# Design review of a minibinder for a cupin type-2 domain-containing protein

A histidine, one of a closely spaced pair, stands out at this site on the target, a cupin type-2 domain-containing protein. The site also takes in a glycine-rich loop and several hydrophobic strand residues. The starting binder is a helical protein of 63 residues that meets the target mainly through its fourth helix. Nothing here is measured: structures and binding effects alike are computational predictions.

Target sequence: MEKVAIDEVDVVNNPLGVHSVRKPVSGALGTDDFAMNYFELEPGESFSGGLHTHHDQEEVFYVQEGEATFEVGREREEVSVAAGEVIRFAPGEFQMGTNESDERTIGFALGAPKARHDFEEMESIVPCRECGEETAHELDLTEEGAFHLTCTECGTEFTMG

Starting binder sequence: GVDKLFFKIVEIAKEENFTFKDLRDSEKAEEFIEKLSKKFPGYSKEYLYEALKLAFQISSMLQ

This is the structural model for those sequences.
Amino acid sequence: MEKVAIDEVDVVNNPLGVHSVRKPVSGALGTDDFAMNYFELEPGESFSGGLHTHHDQEEVFYVQEGEATFEVGREREEVSVAAGEVIRFAPGEFQMGTNESDERTIGFALGAPKARHDFEEMESIVPCRECGEETAHELDLTEEGAFHLTCTECGTEFTMG
Amino acid sequence: GVDKLFFKIVEIAKEENFTFKDLRDSEKAEEFIEKLSKKFPGYSKEYLYEALKLAFQISSMLQ
Repeated sequence: MEKVAIDEVDVVNNPLGVHSVRKPVSGALGTDDFAMNYFELEPGESFSGGLHTHHDQEEVFYVQEGEATFEVGREREEVSVAAGEVIRFAPGEFQMGTNESDERTIGFALGAPKARHDFEEMESIVPCRECGEETAHELDLTEEGAFHLTCTECGTEFTMG
Repeated sequence: GVDKLFFKIVEIAKEENFTFKDLRDSEKAEEFIEKLSKKFPGYSKEYLYEALKLAFQISSMLQ
């Protein structure tokens, strides 16, 4: 049995401040089968900062305080999630959650099964210069620790990080 | 390439305290893109804006 106070869990580094607070609660508990993160989002902040999917996980978000607006699918259809509500994304569903309100949002994100640090199972919707529009990109981690992105529509590649 | 531009954009955003909230503010984003266009004259503003958005998204995945 493990118990931790969220106040005692360290905030992880987010170099561009996409969210003010992320705490890997599942890491502190030592969970084997799922990832769980505590978040605090100031107005305009996001859980992820971009539309993405995990092909190897389902994801659940719980909003404890405030509200979040989720863009869902490649069409970016908006769904509001208020305090006391939960939302689930199946593997392969694109999503991005943002605090579009004027007040702080507190919530949790859960991913199951636990990621094995395999970015090849993840896609992000990002601009492709060759396609001239946003497309899904497969991610990979280079030996130098940078992200390598490949457009799934045209195969154009670039490296980031 | 985009990889060198990405590193420089991230560094400039941190130095200027340009946040994700600022990126979503059209006036602040446009002002910041003007600064980037002066530092990177070989890139269009449209391209720099897309690169800036990408920099924010990818940085949230680096743990």

1. Adding p.Glu50Ile to the binder should make binding tighter. The original glutamate, on the fourth helix, touches only target Pro127, whereas isoleucine also reaches Val126, Phe158 and Met160. A branched hydrocarbon probably suits this nonpolar patch better than a carboxylate does. The pose shifts too, bringing binder Phe6 against target Phe147 and taking binder Phe7 off target Gly161. The mutation is kept.

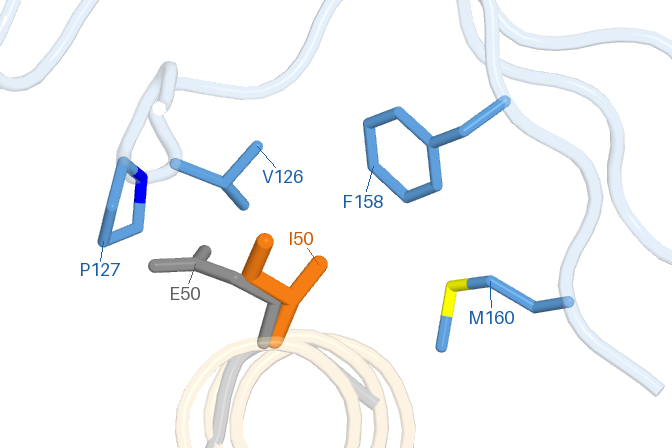
Close-up of p.Glu50Ile, with the old binder overlaid on the new pose, the old side chain gray, the new one orange, and target Val126, Pro127, Phe158 and Met160 blue. The close-ups each come from a single predicted structure, whose polar contacts are dashed; the text follows the consensus of the predictions, so the two can differ.

2. Against the best design so far, the p.Leu54Phe + p.Phe56Glu mutant loses on predicted affinity. Both positions lie on the fourth helix, where Leu54 rests against target Val126, Leu149 and Met160, and binder Phe56 covers target Leu16. The mutant cannot be placed reliably, so crowding by the new ring and an ill-suited charge beside leucine are only possible explanations. Neither mutation is kept.

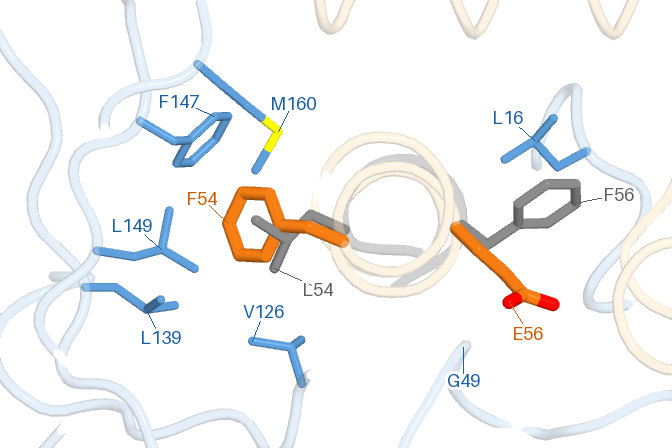
The p.Leu54Phe + p.Phe56Glu mutations with target Leu16, Val126, Leu149 and Met160.

3. Introducing p.Glu46Tyr + p.Met61Tyr into the binder raises its computed affinity. Early in the fourth helix, Tyr46 gives up a salt bridge to target Arg129 but lies along Pro127, Cys128 and Arg129, hydrogen-bonding to their backbone. At the helix's far end, binder Tyr61 retains methionine's contact with target Phe119 and adds His117. Either ring could supply the gain by covering more surface, and both are carried forward.

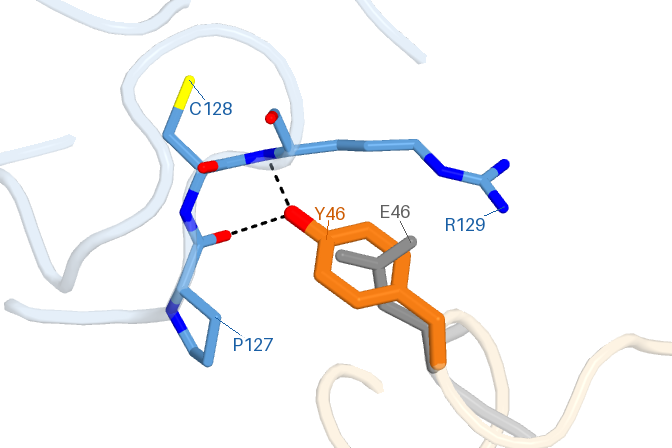
The p.Glu46Tyr mutation with target Pro127, Cys128 and Arg129.

4. Under p.Val2Gln, predicted affinity holds steady. Valine in the binder's N-terminal loop touches target Gly145, while glutamine finds no lasting partner, which suggests that this contact is worth little. Valine stays.

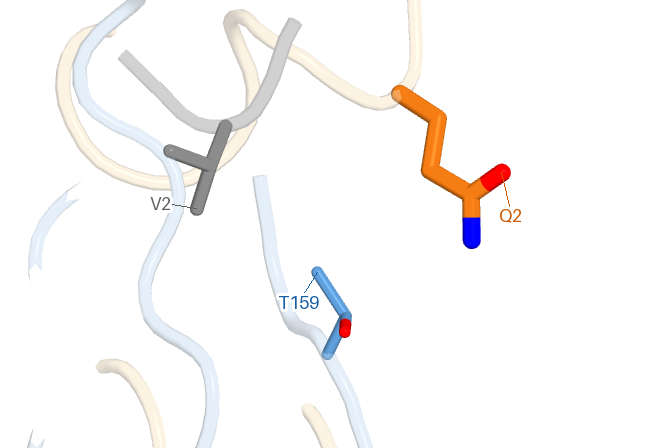
The p.Val2Gln mutation with target Thr159, the old binder overlaid on the new pose.

5. The p.Phe56Ile + p.Gln57Phe form of the binder is expected to grip the target about as tightly. Binder Ile56 still meets target Leu16. Next to it, binder Gln57 touches target Gly50 and hydrogen-bonds to Ser124, whereas phenylalanine spreads across Ser48 to Gly50, His52, Met122 and Ser124. Elsewhere, binder Arg24 loses its salt bridge to target Glu71. Gains and losses may cancel, and neither mutation is kept.

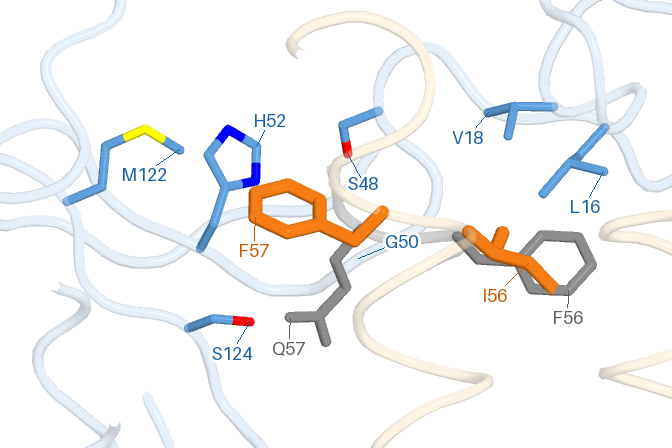
The p.Phe56Ile + p.Gln57Phe mutations with target Leu16, Gly50, His52, Met122 and Ser124.

6. With p.Val2Ile + p.Phe20Tyr + p.Leu62Val, the binder is predicted to bind less tightly. On the second helix, Tyr20 keeps phenylalanine's contacts with target Val18, Ser46 and Gly49 but loses Met96, perhaps because the hydroxyl displaces the ring. Binder Ile2 only grazes the target's C-terminus, and binder Val62 gains target Arg22. The cause is not isolated, and all three are dropped.

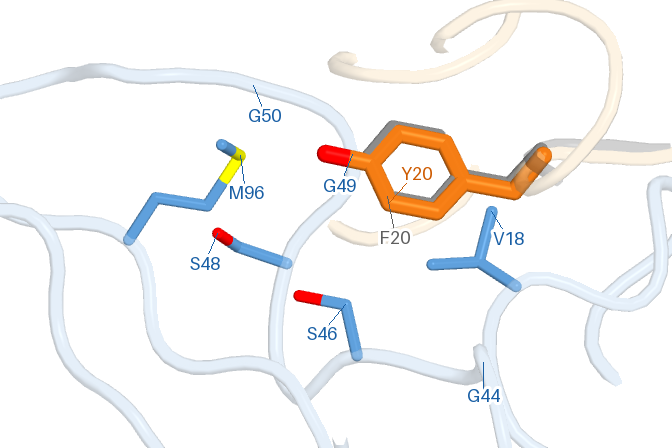
The p.Phe20Tyr mutation with target Val18, Ser46, Gly49 and Met96.

7. Adding p.Phe20Tyr + p.Ile58Val + p.Tyr61Arg is expected to make binding weaker. Binder Tyr20 again loses target Met96, and this time Val18 too. Binder Val58 keeps isoleucine's partners, target Phe119 and Phe147. Binder Arg61 hydrogen-bonds to target His52 and His54 and touches Met122, but gives up tyrosine's contacts with His117 and Phe119. Lost nonpolar contact may outweigh the new bonds. None is kept.

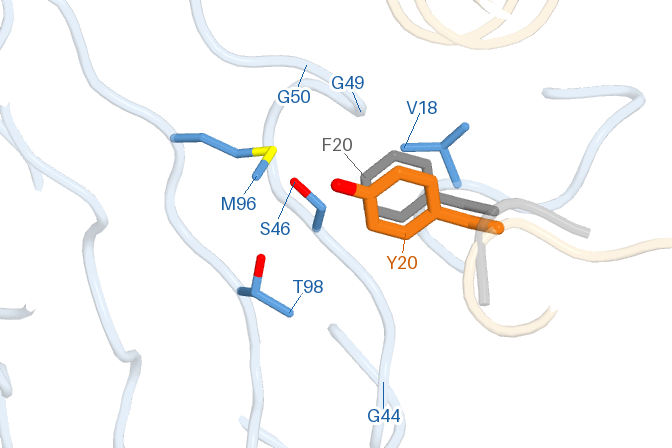
The p.Phe20Tyr mutation with target Val18, Ser46, Gly49, Met96 and Thr98.

8. Against the best design so far, the p.Lys14Gln + p.Lys53His + p.Gln57Phe mutant wins on predicted affinity. Binder Phe57 trades glutamine's hydrogen bond for a seat among target Gly50, His52, Met122 and Ser124. Binder His53 sheds a salt bridge to target Glu134, but also a likely repulsion from Arg76. On the first helix, Gln14 hydrogen-bonds to the backbone of target Pro15. Since Phe57 only ties in mutant 5, its accompanying mutations seem to matter. All three are carried forward.

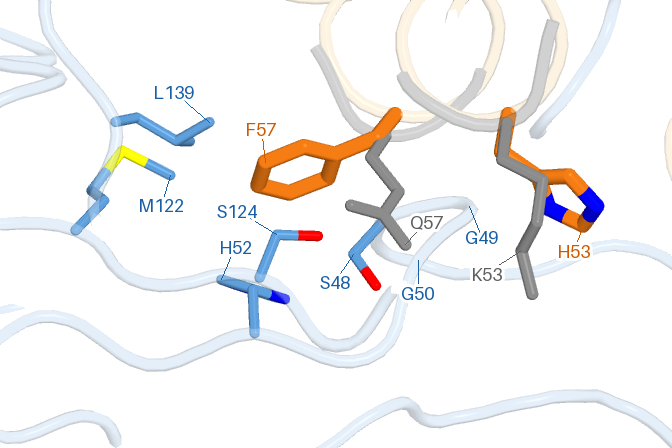
The p.Lys53His + p.Gln57Phe mutations with target Gly49, Gly50, His52, Met122 and Ser124.

9. Introducing p.Phe6Tyr + p.Ile50Asn + p.Phe57Ser lowers the binder's computed affinity. Its Asn50 retains only target Pro127 from the nonpolar patch, and its Ser57 merely brushes the target where the ring sat. On the first helix, Tyr6 exchanges target Phe147 and Met160 for Gly161. Together, these more polar side chains probably bury less hydrophobic surface. All are dropped.

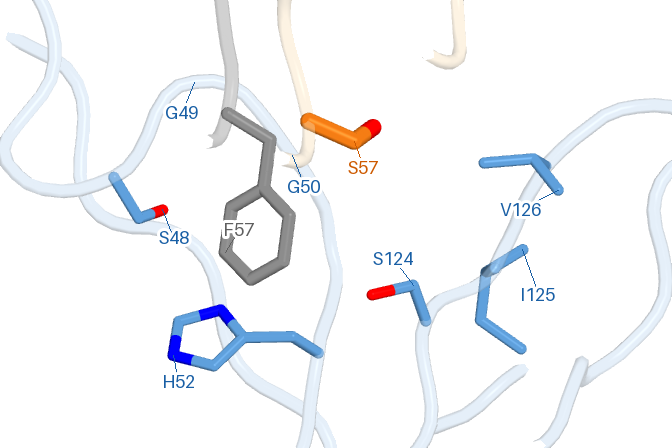
The p.Phe57Ser mutation with target Gly49, Gly50, His52, Ser124 and Val126.

10. Under p.Phe57Ser + p.Gln63Phe, predicted affinity goes down. Binder Ser57 hydrogen-bonds to target Ser124 but forfeits the ring's contacts with Gly50, His52 and Met122. The binder's last residue has no stable partner in either form, so the missing ring at position 57 is the likelier cause. Neither mutation is kept.

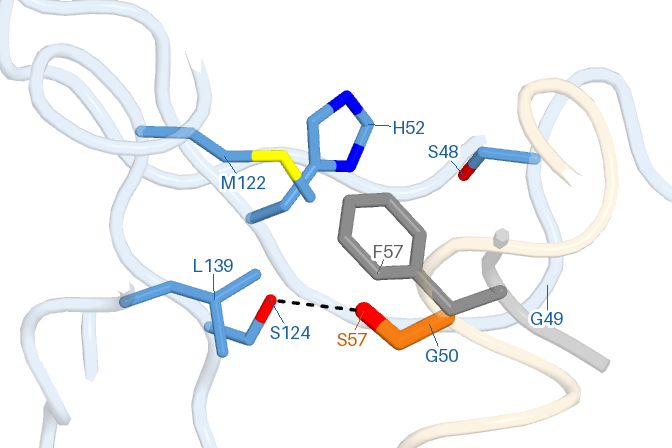
The p.Phe57Ser mutation with target Gly50, His52, Met122 and Ser124.

11. The p.Gln14Val + p.Phe20Ile form is modelled to grip the target less tightly. Binder Val14 has no side-chain donor to keep the hydrogen bond to target Pro15. Binder Ile20 still meets target Gly49 and Met96 but exchanges Ser46 for Val18. Either the lost bond or a poorer fit for the branched side chain could be responsible, and both mutations are dropped.

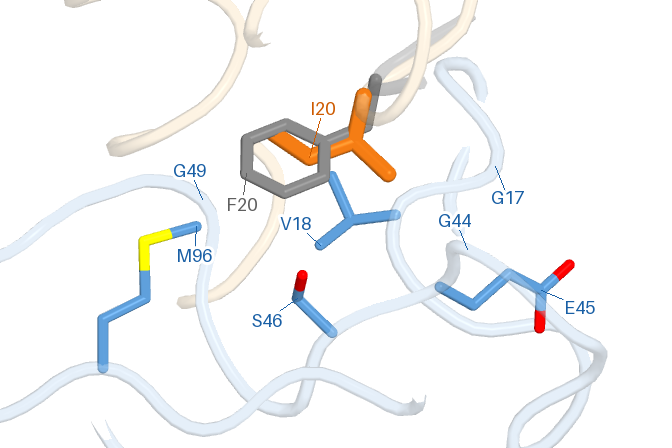
The p.Phe20Ile mutation with target Val18, Ser46, Gly49 and Met96.

12. With p.Ile50Val + p.Gln63Met, the binder is predicted to bind about as tightly. Its Val50 holds target Val126 and Phe158 while losing Pro127 and Met160, and its Met63 finds target Val12. A smaller hydrophobic residue may suffice at position 50, or the new terminal contact may compensate. The best design so far is unchanged.

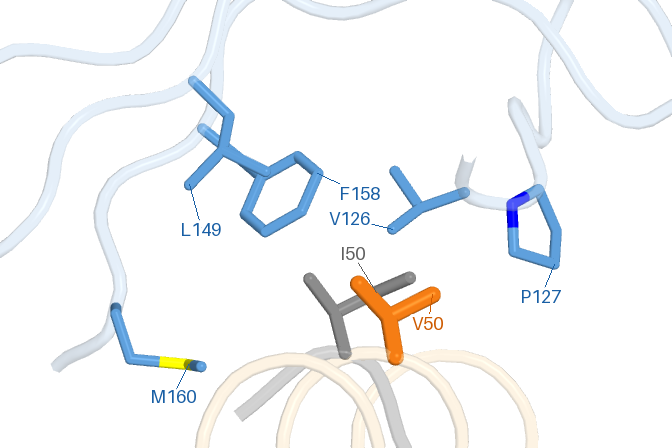
The p.Ile50Val mutation with target Val126, Pro127, Phe158 and Met160.

13. Adding p.Val2Pro + p.Ala51Ser is expected to make binding tighter. Binder Pro2 lets go of target Ala146, Met160 and Gly161. On the fourth helix, Ser51 settles against target Met160, which alanine hardly reaches. Nearby, binder Leu54 gains target Phe158 as binder Ile50 loses target Met160. These exchanges do not clearly explain the gain. Both mutations are carried forward.

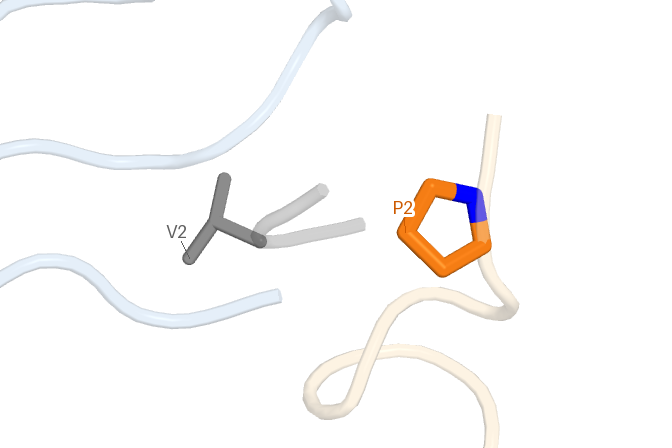
The p.Val2Pro mutation, the old binder overlaid on the new pose, with no target residue near enough to draw.

14. Against the best design so far, the p.Ile58Leu + p.Tyr61Ile mutant roughly ties on predicted affinity. Binder Leu58 keeps target Phe147 but loses Phe119. Binder Tyr61 by now hydrogen-bonds to target His52 and His54 and lies against Phe119 and Met122, whereas isoleucine retains only Met122. The contacts do not explain why these losses cost so little. Neither mutation is kept.

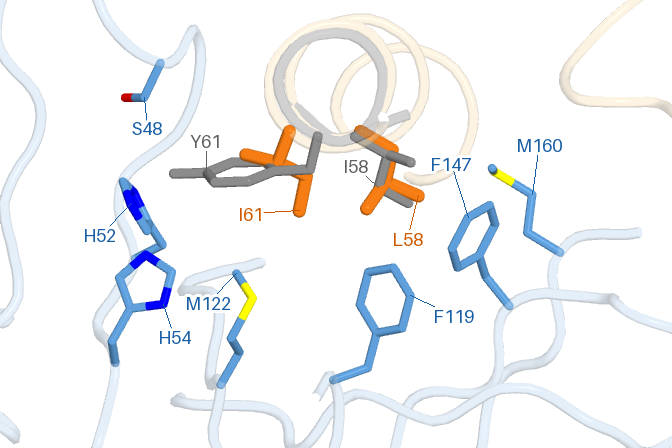
The p.Ile58Leu + p.Tyr61Ile mutations with target His52, His54, Phe119, Met122 and Phe147.

15. Introducing p.Phe20Trp + p.Phe57Ile sharply lowers the binder's computed affinity. Its Trp20 keeps phenylalanine's partners, adds target Val18 and Glu45, and hydrogen-bonds to the backbone of Leu16 and Gly44. Binder Ile57, however, loses target His52 and Met122, and binder Ser60 parts from target Ser48. The bulky indole may unseat the binder while isoleucine underfills the neighbouring site, though the effects cannot be separated. Both are dropped.

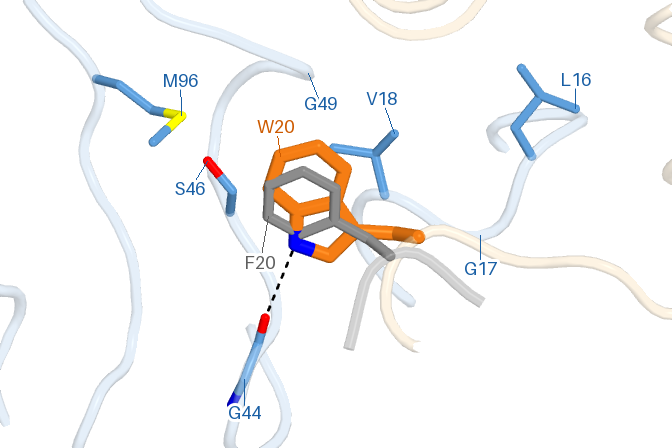
The p.Phe20Trp mutation with target Leu16, Val18, Gly44, Ser46 and Met96.

16. Under p.Ile58Leu + p.Ser60Tyr, predicted affinity holds steady. Binder Leu58 again loses target Phe119. Late in the fourth helix, Ser60 hydrogen-bonds to target Asn14 and the Ser48 backbone; tyrosine instead leans on His19 and Arg22 and bonds to Asn37. Binder Tyr61 also loses its bond to target His52. The exchange appears about even, and neither mutation is kept.

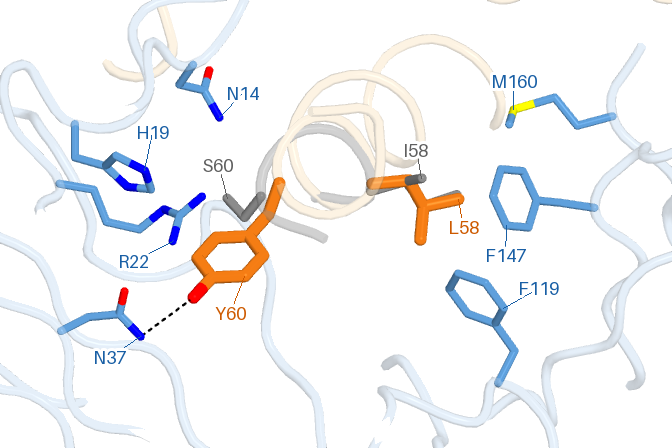
The p.Ile58Leu + p.Ser60Tyr mutations with target Asn14, His19, Arg22, Asn37, Phe119 and Phe147.

17. The p.Phe6Tyr + p.Tyr47Asp form is predicted to grip the target more tightly. On the fourth helix, Asp47 keeps contact with target Phe158 and adds a salt bridge to Arg129, the partner that binder Glu46 once had. Binder Tyr6 preserves the contacts with target Phe147 and Met160, while binder Leu5 gains a backbone hydrogen bond to target Gly161. Charge pairing is a plausible contributor but is not isolated. Both mutations are carried forward.

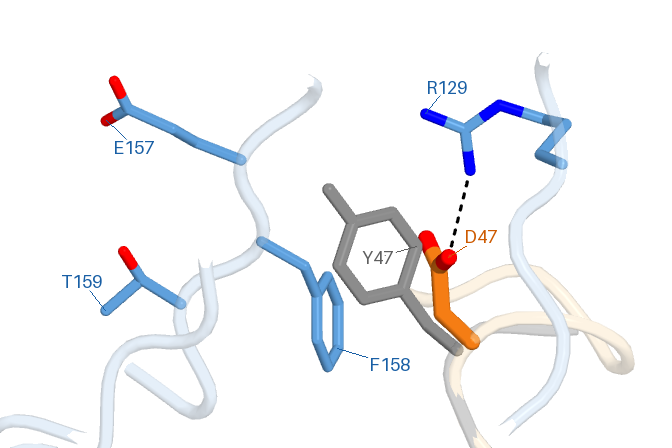
The p.Tyr47Asp mutation with target Arg129, Glu157, Phe158 and Thr159.

18. With p.Phe7Arg + p.Ala29Arg, the binder is modelled to bind less tightly. Neither position, on the first and third helices, makes lasting contact with the target before or after. Yet binder Lys4, Leu5 and Leu54 lose their respective contacts with target Glu144, Gly161 and Val126. The effect is presumably indirect, perhaps through disturbed helix packing. Both arginines are dropped.

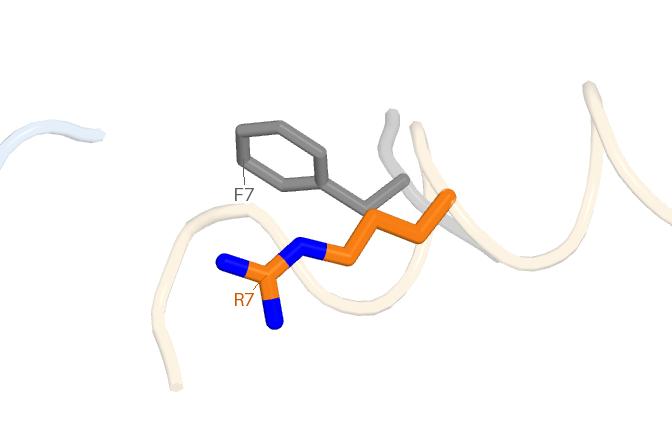
The p.Phe7Arg mutation, with no target residue near enough to draw.

19. Adding p.Phe57Ile + p.Ser60Thr is expected to make binding weaker. Binder Ile57 touches target Gly49, Gly50 and Ser124 but falls short of His52, Met122 and Leu139, which the ring reaches. Binder Thr60 gains target Val18 and His19 but loses serine's hydrogen bonds to Asn14 and Ser48. Either loss could matter, and neither mutation is kept.

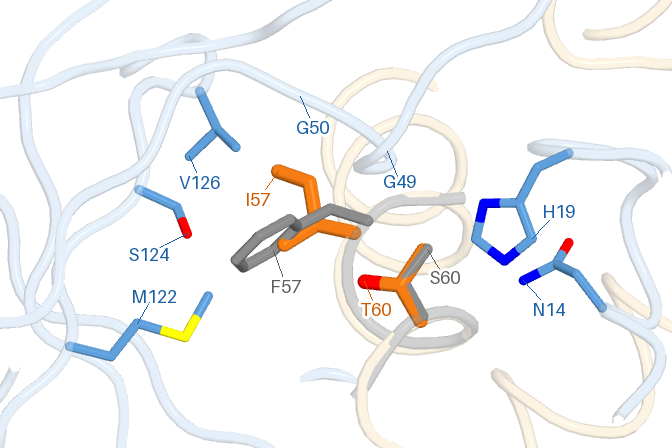
The p.Phe57Ile + p.Ser60Thr mutations with target Asn14, His19, Gly50, Met122 and Ser124.

The best design overall is mutant 17, which is predicted to bind far better than the starting binder and has a confidently modelled interface. It carries p.Val2Pro + p.Phe6Tyr + p.Lys14Gln + p.Glu46Tyr + p.Tyr47Asp + p.Glu50Ile + p.Ala51Ser + p.Lys53His + p.Gln57Phe + p.Met61Tyr.

Final binder sequence: GPDKLYFKIVEIAQEENFTFKDLRDSEKAEEFIEKLSKKFPGYSKYDLYISLHLAFFISSYLQ

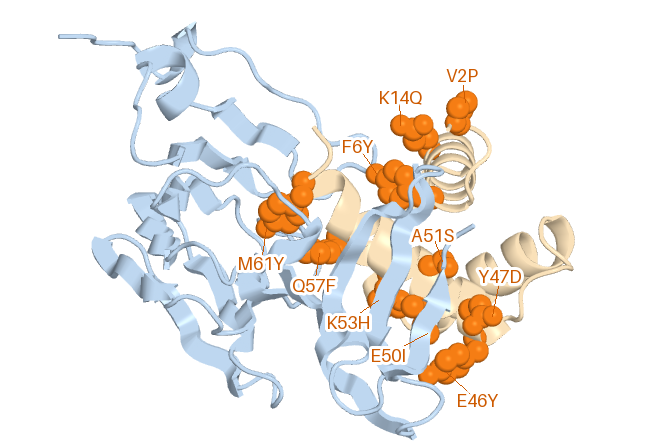
The whole final complex, with the target pale blue, the binder pale orange, and side chains that differ from the start as orange spheres.

For this target, the predictions favor a binder whose fourth helix presents a largely hydrophobic face. The clearest evidence is for a branched nonpolar residue at binder position 50, against target Val126 and Pro127. Aliphatic residues at binder positions 54 and 58 continue that face, and Phe57 sets a ring against target His52 and Met122. On the second helix, the predictions favor Phe20 over target Ser46 and Gly49. Binder Tyr61 reaches the histidine pair, although a mutant with isoleucine there ties.

Around this core, the favored designs have matched polar groups: binder Gln14 and Tyr46 bond to the target backbone, binder Asp47 pairs with target Arg129, and binder Ser60 bonds to target Asn14 and Ser48. The predictions disfavor binders with serine or isoleucine at 57, asparagine at 50, or tyrosine, isoleucine or tryptophan at 20, as well as the pairs Phe54 with Glu56 and Arg7 with Arg29. Apart from the gain from isoleucine at 50, these preferences are inferred from mutations made together, so each position's share remains uncertain.